Interviewer: A glutamate on one of the target's helices takes hydrogen bonds from both CDR2 and CDR3 of the starting nanobody. The target is a core-binding (CB) domain-containing protein from the Bacillus cereus group.

Its sequence is: MALLRFMIKDYLEDKELSGLAPRTIQSYGDTLNEFSRWLVAEKEIINIEDITPPVIKSYLLYCSKERGNTVVTRNDKLQHLKTFFRYLEDEDIIGIRSNPTHKLKPAKTDKIIKVYSDEQIK

The nanobody starts as: QVQLQESGGGLVQAGDSLRLSCTTSGSTFSELSFGWFRQAPGEEREFGASISTLGLTYYADSVKGRFTISRDNAKNTVYLQMNSLKAEDTAVYYCAAGELYAGWSPEWYDYWGQGTQVTVSS

How do they meet?

Designer: That glutamate is E16, and its binder partners are S52, Y58 and Y101, numbered along the chain rather than by an antibody scheme. CDR3 also reaches the target's Q26, D30, N33 and R37. All the structures and binding effects we discuss are computed, not measured. Each variant is compared with the reference, the best design so far.

Interviewer: What does W108→D do in CDR3?

Designer: It is predicted to stabilize the complex and becomes the reference. The tryptophan lies against target L12 and G29 and hydrogen-bonds to D30, whereas the aspartate forms a salt bridge with target R37. The pose also shifts, bringing binder L54 and L56 onto E16 and breaking Y58's bond to it, so the gain may reflect more than the charge pair.

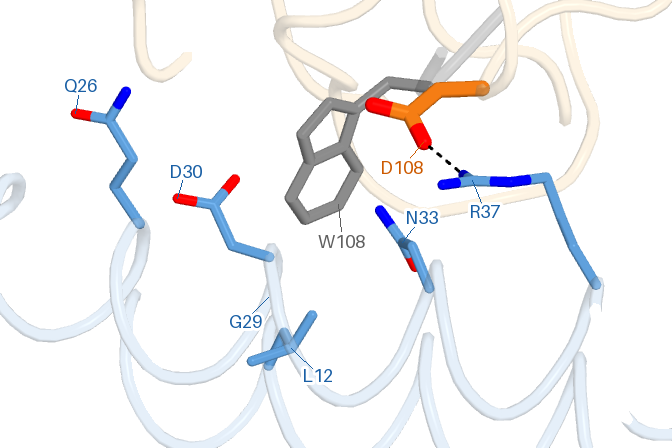
W108→D, with the old side chain gray, the new one orange, and target residues including L12, D30 and R37 blue. Here and below, any dashes link polar atoms that lie close in one sampled model; the description keeps to bonds found in a majority of the models.

Interviewer: And L54→N in CDR2 with Y101→L in CDR3?

Designer: That variant scores far below the reference. L54 covers target E13, E16 and L17, while Y101 rests on target L12, E13 and I25 and hydrogen-bonds to E16. The variant cannot be placed reliably, so its contacts are unknown, and neither change can be singled out.

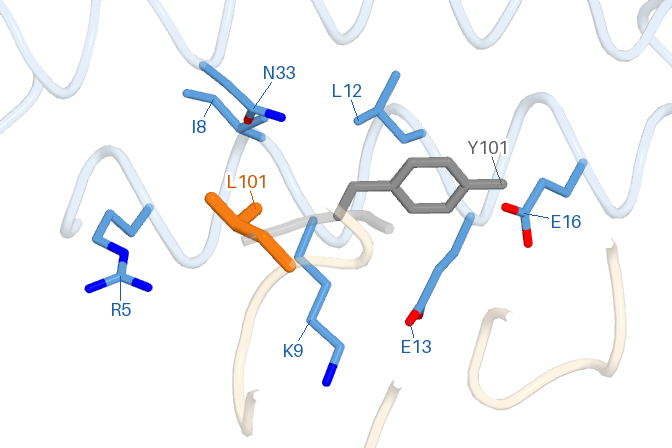
Y101→L, near target L12, E13 and E16.

Interviewer: What about Y58→F in CDR2 with E99→V in CDR3?

Designer: Predicted affinity increases, and both changes are kept. The phenylalanine retains the contact with target P22 and adds Q26. The tyrosine hydroxyl, no longer bonded to E16, is plausibly dispensable. The valine gives up a salt bridge to target R5 and only grazes K9. Since the changes come together, I can't divide the credit.

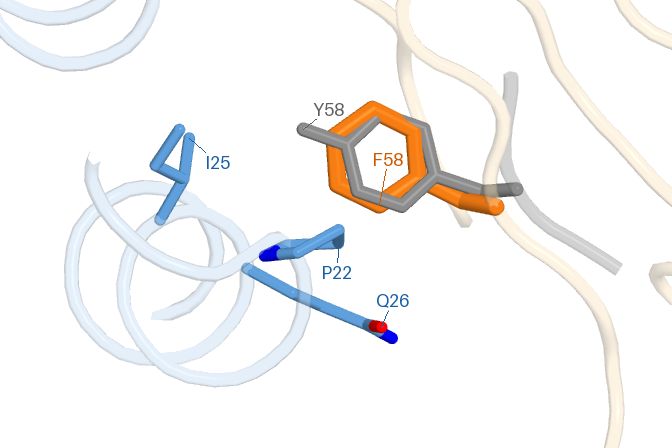
Y58→F, beside target P22, I25 and Q26.

Interviewer: How does Y101→F fare?

Designer: It is predicted to destabilize the complex severely. Phenylalanine keeps the ring that meets target L12, E13 and I25 but lacks the hydroxyl that bonds to E16, and no dependable binding mode emerges. I infer that this hydrogen bond helps anchor the loop.

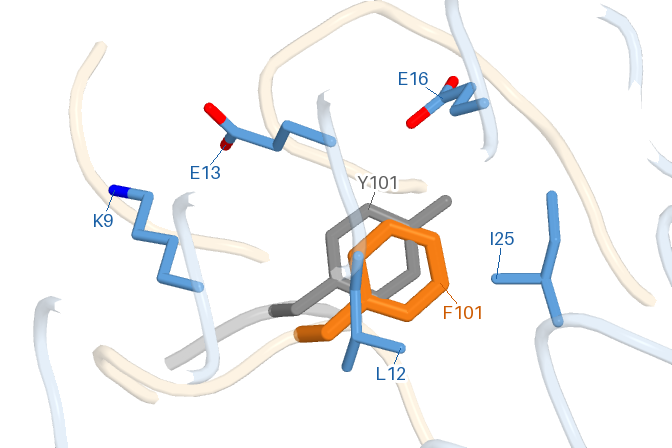
Y101→F, with target L12, E13, E16 and I25.

Interviewer: And F58→L together with D108→W?

Designer: Predicted affinity decreases sharply. The pair removes the ring against target P22 and Q26 and the charge paired with R37. The nanobody's placement becomes uncertain, and this variant alone can't say which loss matters.

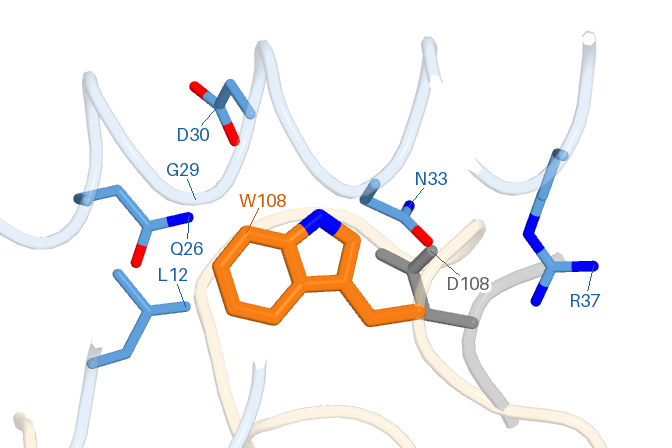
D108→W, among target L12, D30, N33 and R37.

Interviewer: What does D108→W do by itself?

Designer: It also scores far below the reference. The tryptophan trades the salt bridge with target R37 for contacts with L12, G29 and N33 and a hydrogen bond to D30. Binder A102 and W104 gain backbone bonds to target Q26, while binder L56, Y101 and W104 lose some packing. In this setting, the new contacts apparently don't repay the losses.

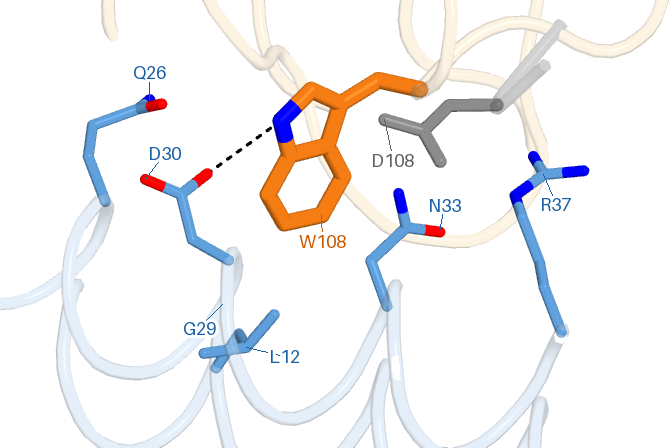
D108→W, with target L12, G29, D30 and R37.

Interviewer: What happens with W104→R, also in CDR3?

Designer: The variant scores above the reference and replaces it. The tryptophan sits against target Q26 and G29. Arginine still lies along Q26, hydrogen-bonds to it and forms a salt bridge with target D30. Binder L100 and Y101 also pick up contacts with target N33. These gains seem to outweigh having the target's positive R23 close by.

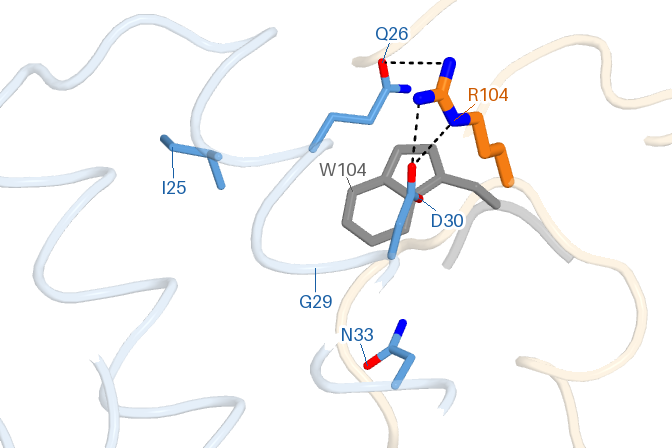
W104→R, near target Q26, G29 and D30.

Interviewer: And F58→L alone?

Designer: There is a large decrease in predicted affinity. Leucine still touches target Q26 but loses P22. Aromatic rings often stack well on proline, so the position probably needs a broad, flat face as well as hydrophobicity.

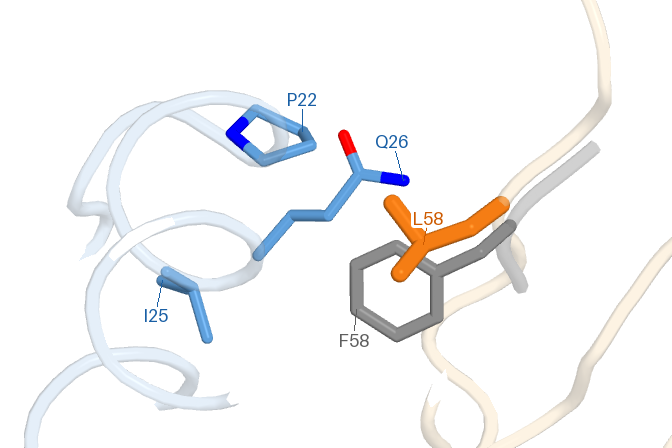
F58→L, facing target P22, I25 and Q26.

Interviewer: How does D108→W fare with R104 in the binder?

Designer: It scores about level with the reference, so D108 stays. The aspartate touches target N33 and pairs with R37, while the tryptophan lies along target D30, N33 and E34. Binder D110 now forms a salt bridge with R37, which may compensate. The cost of a change evidently depends on the rest of the loop.

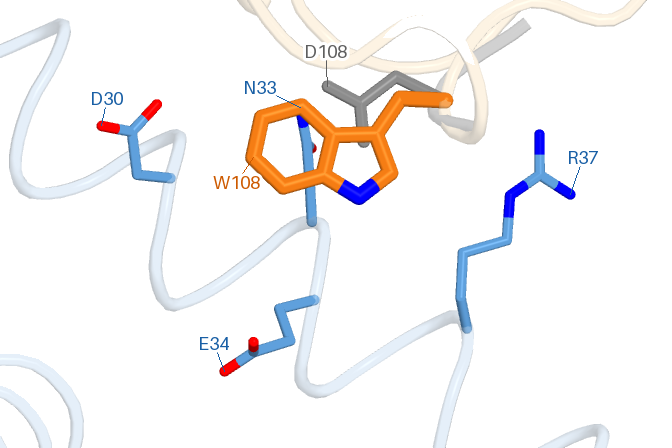
D108→W, alongside target D30, N33, E34 and R37.

Interviewer: What about L100→H with Y101→F?

Designer: Together they are predicted to destabilize the complex greatly. Binder L100 contacts target R5, N33 and R37, and Y101 bonds to E16. The variant has no trustworthy pose to compare. Removing that hydroxyl is already very costly in an earlier reference, so we learn little about the histidine.

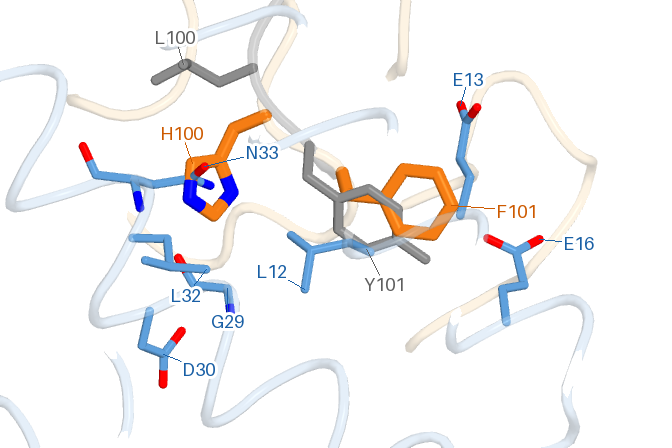
L100→H and Y101→F, laid onto the reference pose, with target L12, E16 and N33.

Interviewer: And R104→L?

Designer: Predicted affinity decreases steeply. Leucine keeps the packing against target Q26 but can neither hydrogen-bond to it nor pair with D30. That suggests the arginine's value lies in its charged, hydrogen-bonding tip.

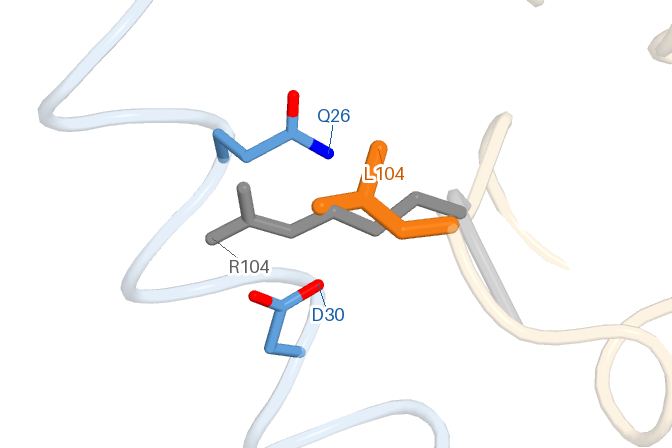
R104→L, beside target Q26 and D30.

Interviewer: What comes of F34→M in CDR1 with D108→W?

Designer: The pair scores below the reference. The tryptophan rests against target N33, E34 and R37, and binder D110 again supplies a salt bridge in place of D108's. Since D108→W alone is about neutral here, F34→M is the likely cause, at least in this combination. Neither side chain at binder position 34 contacts the target consistently, so the contacts don't explain why.

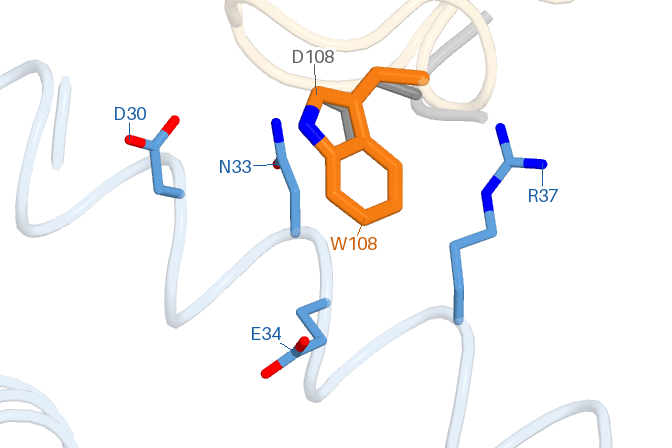
D108→W, near target N33, E34 and R37.

Interviewer: How about D108→N?

Designer: It is predicted to destabilize the complex. Asparagine has nearly the same shape and still meets target N33, but the salt bridge to R37 becomes a hydrogen bond, and binder L100 loses target R5. For a side chain this small, the charge seems to help.

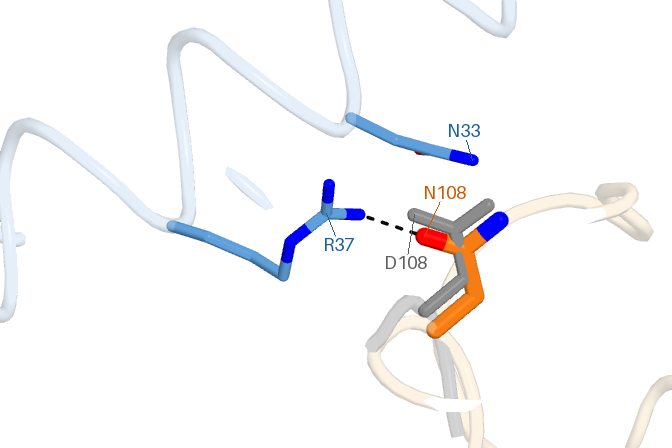
D108→N, with target N33 and R37.

Interviewer: And G55→Y in CDR2 with Y101→N?

Designer: That variant scores far below the reference, with no reliable placement. Binder G55 only brushes target E16, and tyrosine adds much bulk there. Asparagine at 101 lacks the ring that covers target L12 and I25 and is probably too short to reach E16. Either change could contribute.

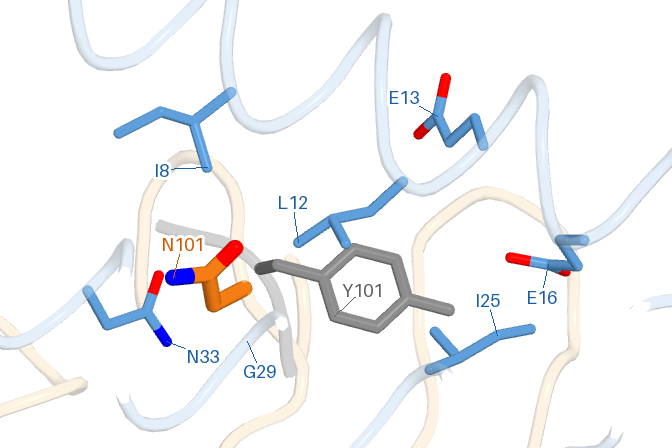
Y101→N, laid onto the reference pose, near target L12, E16 and I25.

Interviewer: What does Y101→R do?

Designer: Predicted affinity decreases greatly. Arginine could in principle pair with target E16, but no convincing pose appears. The tyrosine combines its bond to E16 with packing against target L12 and I25, a geometry that a flexible, charged side chain presumably can't reproduce.

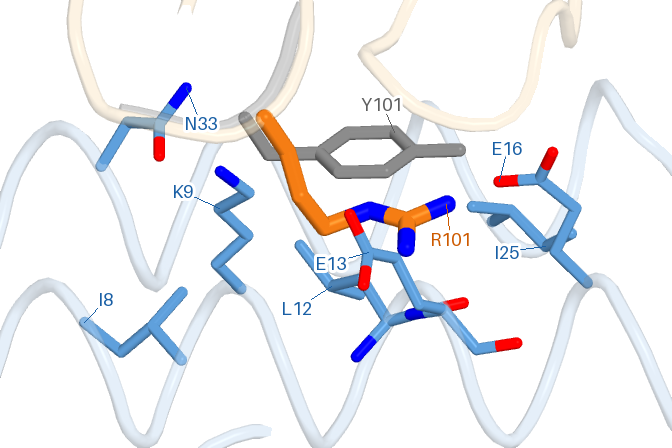
Y101→R, laid onto the reference pose, with target L12, E13, E16 and I25.

Interviewer: Which design is best overall?

Designer: The one carrying Y58→F, E99→V, W104→R and W108→D. It scores far above the start, though its modelled interface is only moderately certain.

Its sequence is: QVQLQESGGGLVQAGDSLRLSCTTSGSTFSELSFGWFRQAPGEEREFGASISTLGLTFYADSVKGRFTISRDNAKNTVYLQMNSLKAEDTAVYYCAAGVLYAGRSPEDYDYWGQGTQVTVSS

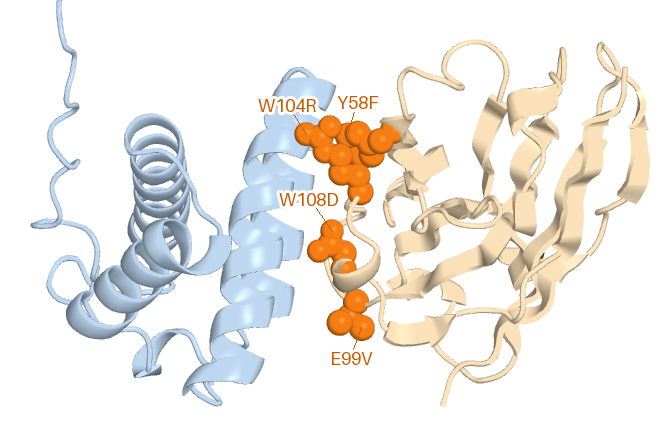
The final complex, with the target pale blue, the binder pale orange and the side chains that differ from the start as orange spheres.

Interviewer: So what does this target want from a binder?

Designer: The predictions favor a tyrosine at binder position 101, with its ring against target L12 and I25 and its hydroxyl on E16. At 58 they favor an aromatic face over target P22, and at 104 an arginine that reaches target Q26 and D30. At 108 they favor an aspartate paired with target R37, although tryptophan does about as well once the binder has R104. The binder's leucines at 54 and 100 and valine at 99 add packing, but no variant isolates their worth.

They argue against replacing Y101, even with phenylalanine, against leucine at 58 or 104, against asparagine at 108, and probably against methionine at binder position 34.